User: How can a binder cover a greasy patch on a set of helices while also satisfying the charged side chains around it? My target is the RNA polymerase sigma factor 70 region 4 type 2 domain-containing protein from Flavonifractor sp. An91.

Target sequence: MPGPSLDDHLLQTERLERLAEVWDLLPEDDQLLLEGKYILGQEDTELADMLGCKASSIRMKLTRARRRAFQLMNEEADHSL

Starting minibinder, 77 residues: MRRERREKLREFRRLAEEFIDRLKKALDEEGLDEEDVSVIVQLFSLYIARKFGVSKDEVVDFANEAHESLAEYRAKR

Co-folded model of the target and the binder:
Amino acid sequence: MPGPSLDDHLLQTERLERLAEVWDLLPEDDQLLLEGKYILGQEDTELADMLGCKASSIRMKLTRARRRAFQLMNEEADHSL
Amino acid sequence: MRRERREKLREFRRLAEEFIDRLKKALDEEGLDEEDVSVIVQLFSLYIARKFGVSKDEVVDFANEAHESLAEYRAKR
């Protein structure tokens, strides 16, 4: 199997730049959820307190936030064709 | 300065290790799929690139290593 490829490097570079371009298009709550959970390691109760919602709804909100971010990243990529 | 760059690289490596461990726990607890992992890895990469001034190449190398580590972890489940 070949080692790490330059194509993989270019792909991840393009994905990084794509997310940077679309990040501000995400709703503020999505930004807070994704950063708080995955970057800062906050618990669901902390996230719920920040958003003023029930902790039991955080899983669904995180799922929706991840999906919106992915859609924005891929809509930009698909438009090149 | 060279010393400041070395300190940033050590802090980047420390944060990267903690992030990978946290993401493995999230895989187990949340049932994340490949699309979820792609978003989360790129989110961390963007955060690091903006906060630490680490080169794009180093951040991209981390992103590739993270995907490999997570794929290996999934295969063991």

Advisor: All structures and binding outcomes here are computed, not measured. The binder's second helix lays L43 and L46 against a hydrophobic patch that includes target L19, W23, L34 and I39. Nearby, binder E30 and D36 form salt bridges with target R66. Each candidate is made from, and compared with, the best design so far, called the template.

User: What does K56A do in the third helix?

Advisor: Its predicted effect is neutral, so the template stays. The salt bridge to target E17 goes, while alanine settles against target Q12 and T13. A new bridge from binder R50 to target D24 may offset the loss.

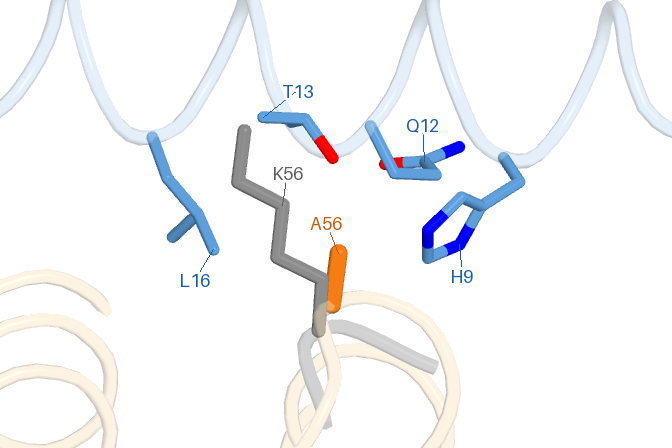
K56A, old side chain gray and new orange, with target H9, Q12, T13 and L16 in blue and the old binder overlaid on the new pose. Here and below, any dashes link polar atoms that lie close in one sampled model; the discussion ignores those that don't recur across predictions.

User: And E30A/L43I/Y47E/R50L?

Advisor: This candidate is computed to be unfavorable. Alanine gives up E30's bonds to target K37, Y38 and R66, and E47 trades contact with target I39 for a position near the like-charged target E35. I43 keeps the same partners, and L50 makes no lasting contact. Poorer charge pairing is a plausible cause.

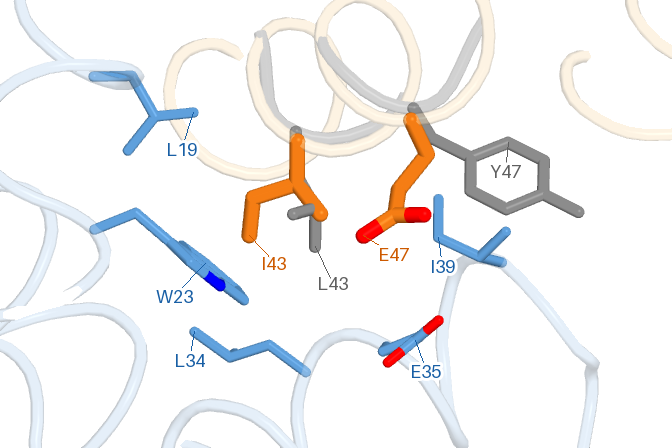
L43I and Y47E with target L19, W23, L34, E35 and I39.

User: What about Y47W in the second helix?

Advisor: The prediction is essentially unchanged, and the edit is not kept. Either aromatic ring rests on target I39, and the larger one finds no new partner.

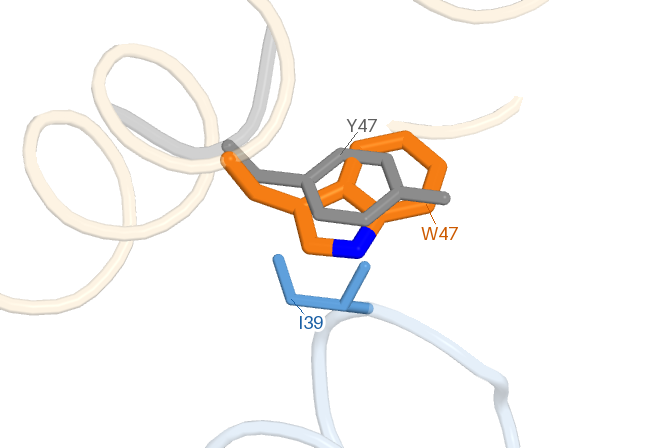
Y47W beside target I39.

User: How does F19N/E29R/E30G fare in the first helix?

Advisor: The predicted effect is strongly negative. Binder positions 19 and 29 had only glancing contacts, but glycine removes E30's salt bridges and hydrogen bond. Binder R22 also loses its bond to the backbone of target I39. Glycine may additionally loosen the helix.

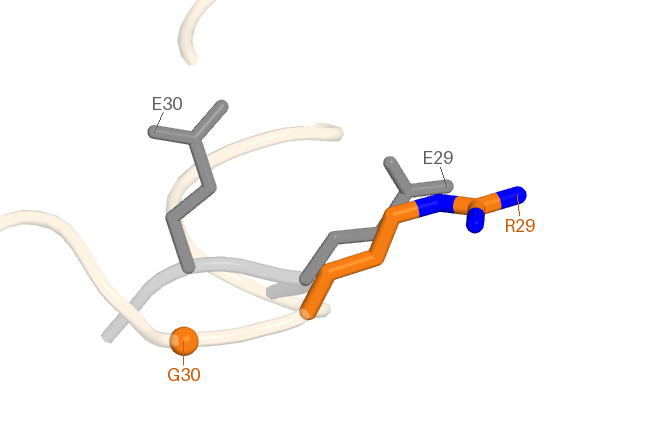
E30G and E29R, with the old binder overlaid on the new pose.

User: What happens with I40L in the second helix?

Advisor: It is computed to be favorable and becomes the template. Leucine still lies against target Y38 and R66, while binder F19 gains contact with target I39 and binder R22 with target Y38. Moving the side chain's branch away from the backbone may let these neighbors seat better.

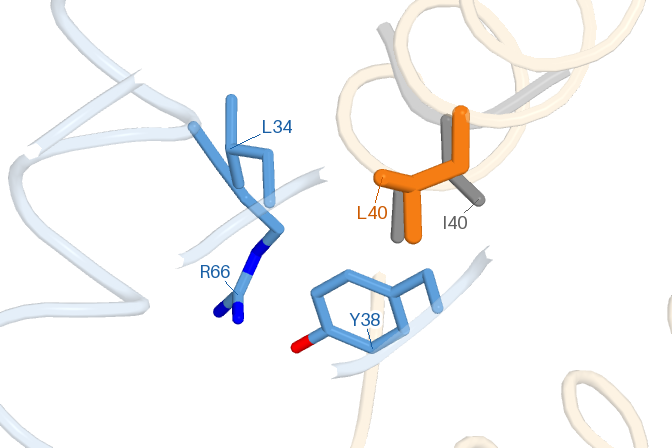
I40L with target L34, Y38 and R66.

User: And E35K/D36L/F44L, in the same helix?

Advisor: That combination is computed to be very unfavorable. The pose shifts, and although L44 reaches more of the hydrophobic patch, L36 cannot keep the salt bridge to target R66. K35 stays on target F70. Extra nonpolar contact apparently does not make up for the altered charges and pose.

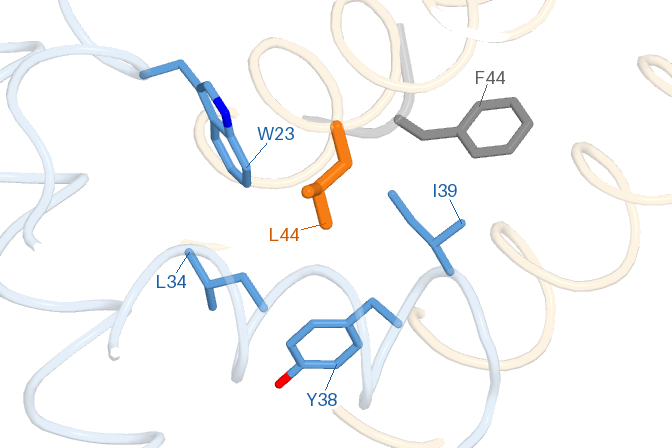
F44L with target W23, L34, Y38 and I39.

User: What comes of F19Y/Y47P/K56L/D61E?

Advisor: The predicted effect is negative, and large. Y19 adds contact with target Y38, but P47 only grazes target I39, L56 drops the bridge to target E17, and E61 has no stable partner. Since that bridge was dispensable in K56A, proline distorting the second helix is a likelier explanation.

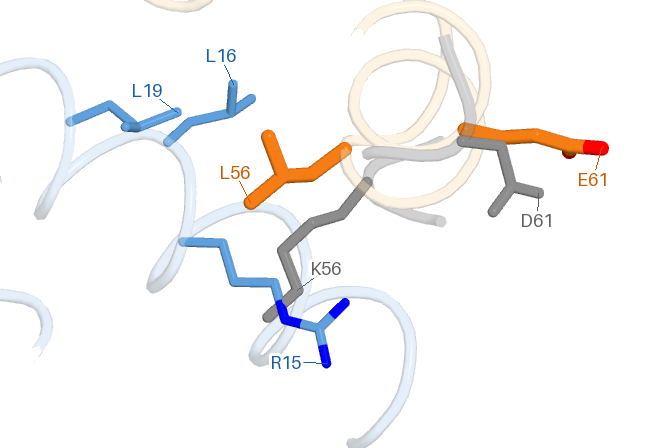
K56L and D61E with target R15, L16 and L19, the old binder overlaid on the new pose.

User: How about R22Y/F44Y/L46I?

Advisor: This is computed to be strongly unfavorable. In the first helix, Y22 bonds to the target backbone at K37 instead of I39 and no longer reaches target G41. I46 loses target W23, while Y44 stays on target I39. Either loss could matter, and neither is tested alone.

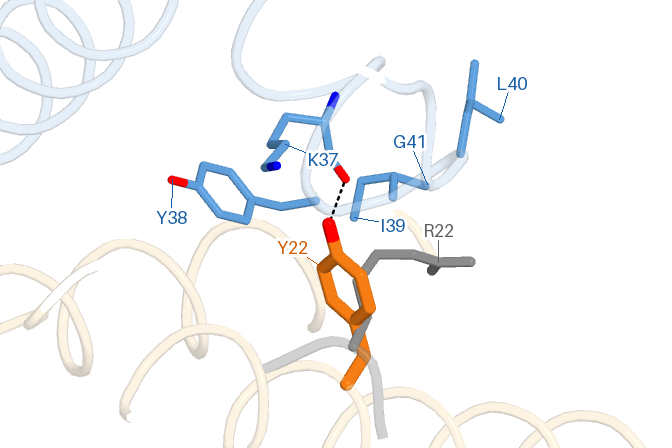
R22Y with target K37, Y38, I39, L40 and G41.

User: What does E65R do in the third helix?

Advisor: It is computed to be neutral and is not kept. Neither side chain holds on to the target, and new contacts elsewhere, such as binder A63 against target Q12, bring no clear benefit.

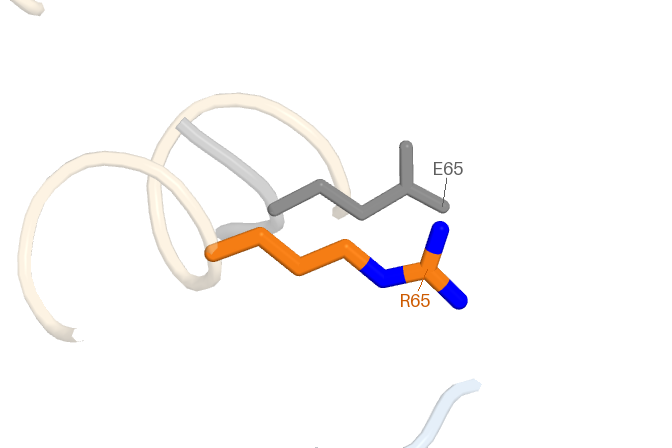
The binder edit E65R.

User: And E30D/D36A/L40M/F44D?

Advisor: Here the predicted effect is sharply negative. Both salt bridges to target R66 disappear: A36 has no charge, and D30 seems too short to reach. M40 adds contact with target L34, but D44 puts a charge where a ring covered target I39, which is probably costly too.

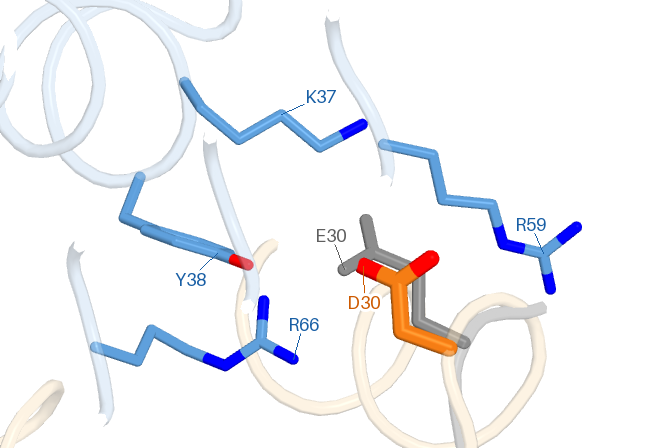
E30D with target K37, Y38, R59 and R66.

User: What about L46F in the second helix?

Advisor: The edit is computed to be unfavorable. Phenylalanine meets the same target L19, A20 and W23, while binder E30 loses its bridge to target K37. The ring may be bulky enough to disturb the fit elsewhere.

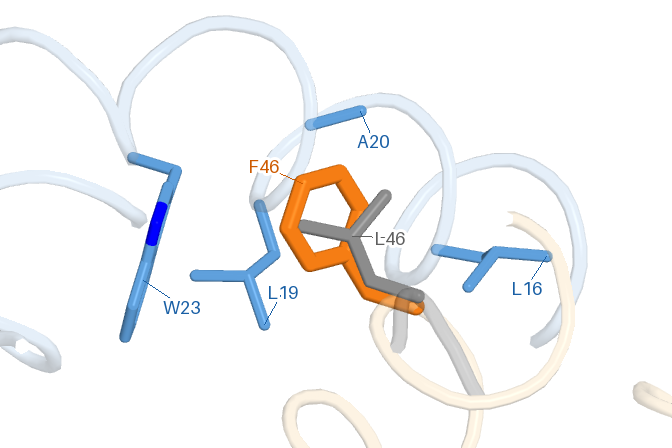
L46F with target L16, L19, A20 and W23.

User: How does S38T/Y47W/K56E/N64A fare?

Advisor: Its predicted effect is positive, and all four edits enter the template. With its extra methyl group, T38 rests against target R15 and F70, where serine only brushed R15. W47 stays on target I39, A64 makes little contact, and E56 swaps attraction to target E17 for a like charge. Y47W alone was neutral, so T38 is a plausible contributor, though it is not isolated.

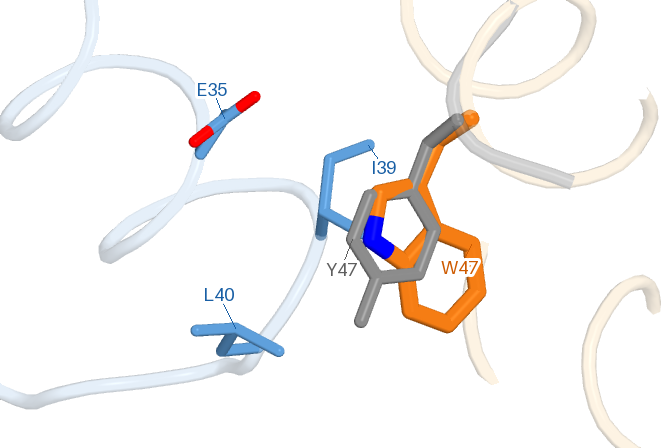
Y47W with target E35, I39 and L40.

User: What happens with E35D/Q42S/E65R?

Advisor: This candidate is computed to be favorable and becomes the template. S42 gives up glutamine's contacts with target Q12, R15 and M73 and meets target L19, as binder L43 now does too. D35 remains on target F70, and R65 reaches target P4. A smaller residue at 42 may let the helix sit closer, but the gain belongs to the set.

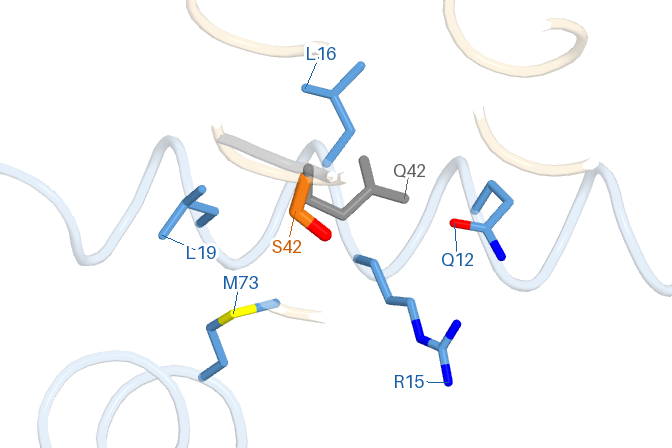
Q42S with target Q12, R15, L16, L19 and M73.

User: And V41T in the second helix?

Advisor: The predicted effect is negative. Valine had no regular target partner and threonine only skims target Q12, so direct contacts explain little. Binder H67 loses its hydrogen bond to target R15, suggesting an indirect cost.

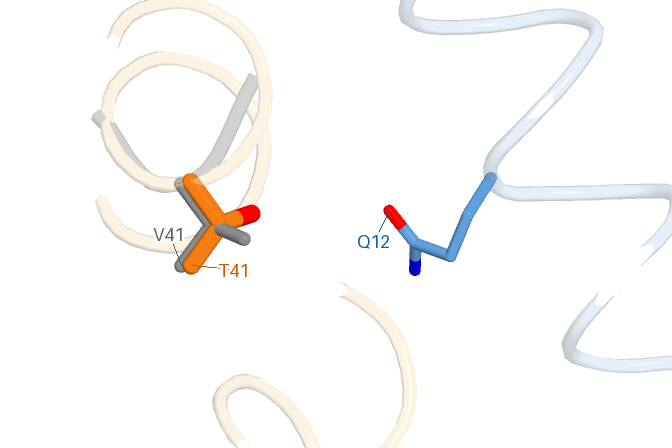
V41T near target Q12.

User: What about M1P/V41T/H67F?

Advisor: Together they are computed to be unfavorable. P1 and T41 do not engage the target, and F67, in the third helix, touches target R15 without histidine's hydrogen bond. V41T was unfavorable alone, so the other edits' roles are unclear.

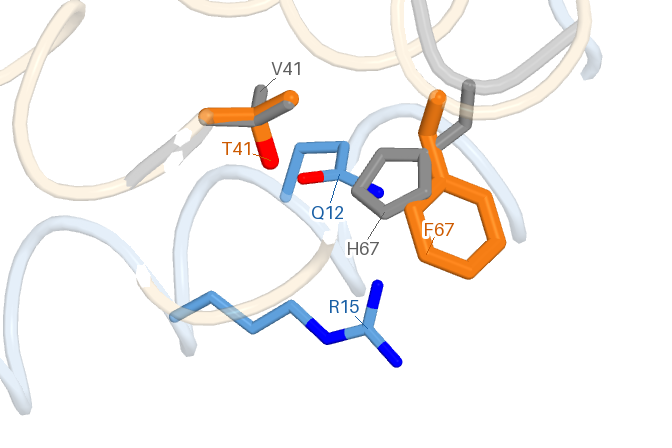
H67F and V41T with target Q12 and R15.

User: What does S45A do?

Advisor: It makes no appreciable predicted difference, so serine stays. Both side chains only graze target L16 from the second helix, and the hydroxyl seems to contribute little.

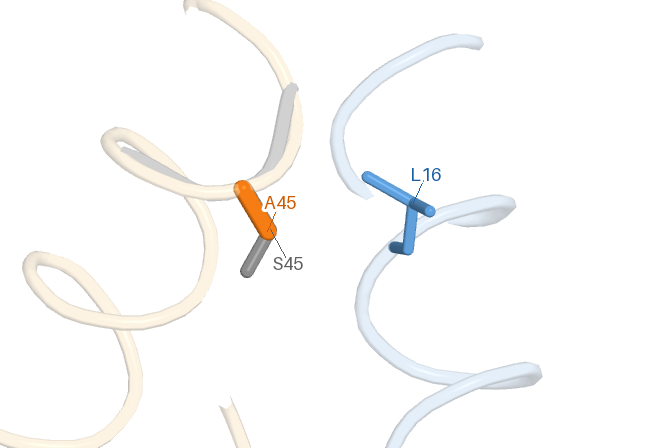
S45A beside target L16.

User: How about E30Y/L32Y/L43M?

Advisor: For this set, the predicted effect is negative. Y30 lies on target R59, abandoning the bonds to target Y38 and R66. From the binder's loop, Y32 supplies a hydrogen bond to target Y38, but no charge. M43 gains target Y38 while losing target L19 and E35, and binder F19 and F44 come off target I39. Charge pairing and fit may both suffer.

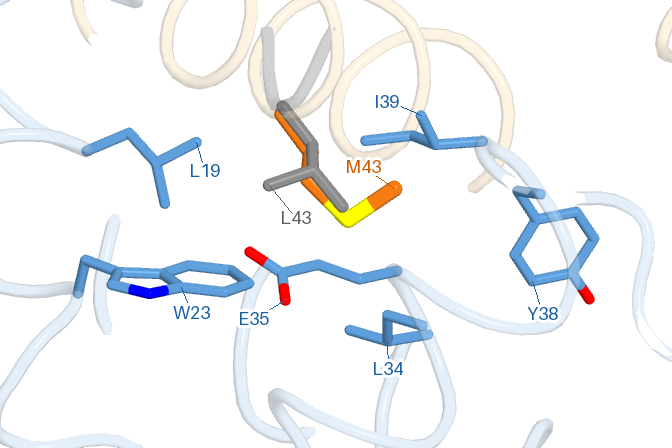
L43M with target L19, W23, L34, E35, Y38 and I39.

User: And E30N/D35A/S42F/V60T?

Advisor: They are computed to be highly unfavorable. N30 bonds to target R59 in place of Y38 and R66, and T60 lets go of target H9, Q12 and T13. A35 keeps target F70. F42 reaches target M73, but its bulk may be why binder T38 loses its contacts and binder L43 leaves target L19.

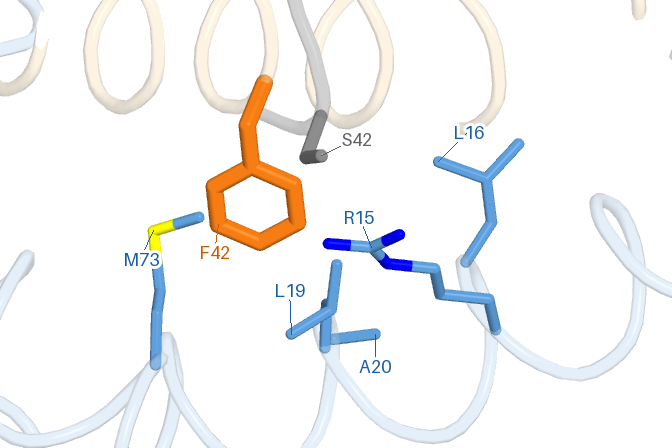
S42F with target R15, L16, L19, A20 and M73.

User: What comes of V39P/L40Y/R50A/A63E?

Advisor: The predicted effect is strongly negative. The binder cannot be placed reliably, so there are no new contacts to interpret. In the template, V39 meets target A69 and F70, L40 meets target Y38 and R66, and A63 meets target Q12. A helix-breaking proline beside a bulky tyrosine could disrupt that surface.

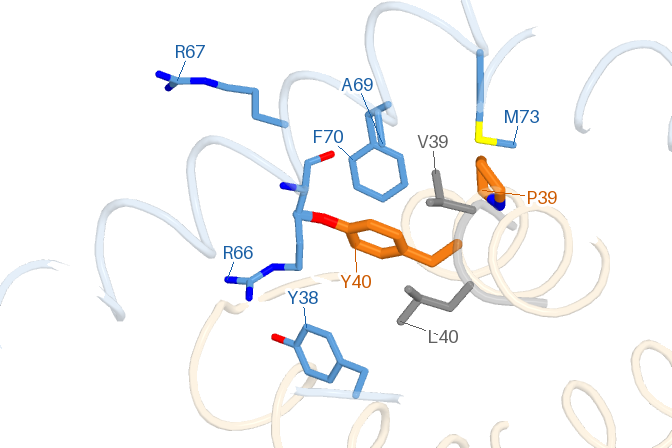
L40Y and V39P with target Y38, R66, A69 and F70.

User: Which design is best overall, and what does this target want?

Advisor: The best carries E35D/S38T/I40L/Q42S/Y47W/K56E/N64A/E65R. It is computed to be far more favorable than the start, with a confidently modelled interface.

Final sequence: MRRERREKLREFRRLAEEFIDRLKKALDEEGLDEDDVTVLVSLFSLWIARKFGVSEDEVVDFAARAHESLAEYRAKR

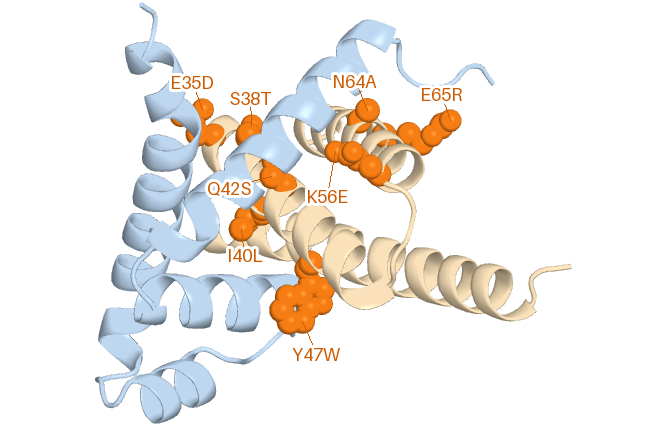
The final complex, target pale blue and binder pale orange, with side chains that differ from the start as orange spheres.

The predictions favor an intact second helix with a closely fitted nonpolar face: leucine at 40 against target Y38 and R66, leucines at 43 and 46 around target L19 and W23, and aromatic rings at 44 and 47 on target I39. Small side chains at binder 38 and 42 suit this face, though both arrived with other edits.

Around it, they favor binder E30 and D36 paired with target R66, R22 bonded to the target backbone, V60 against target H9, Q12 and T13, and H67 bonded to target R15. Every candidate replacing E30 is computed to be unfavorable, although none changes it alone. The salt bridge from binder position 56 appears dispensable.

The predictions argue against removing the acids facing target R66, enlarging binder L46 to phenylalanine, or swapping binder V41 for threonine. On the less direct evidence of combined edits, they also disfavor proline within the second helix and acidic side chains in place of the rings covering target I39.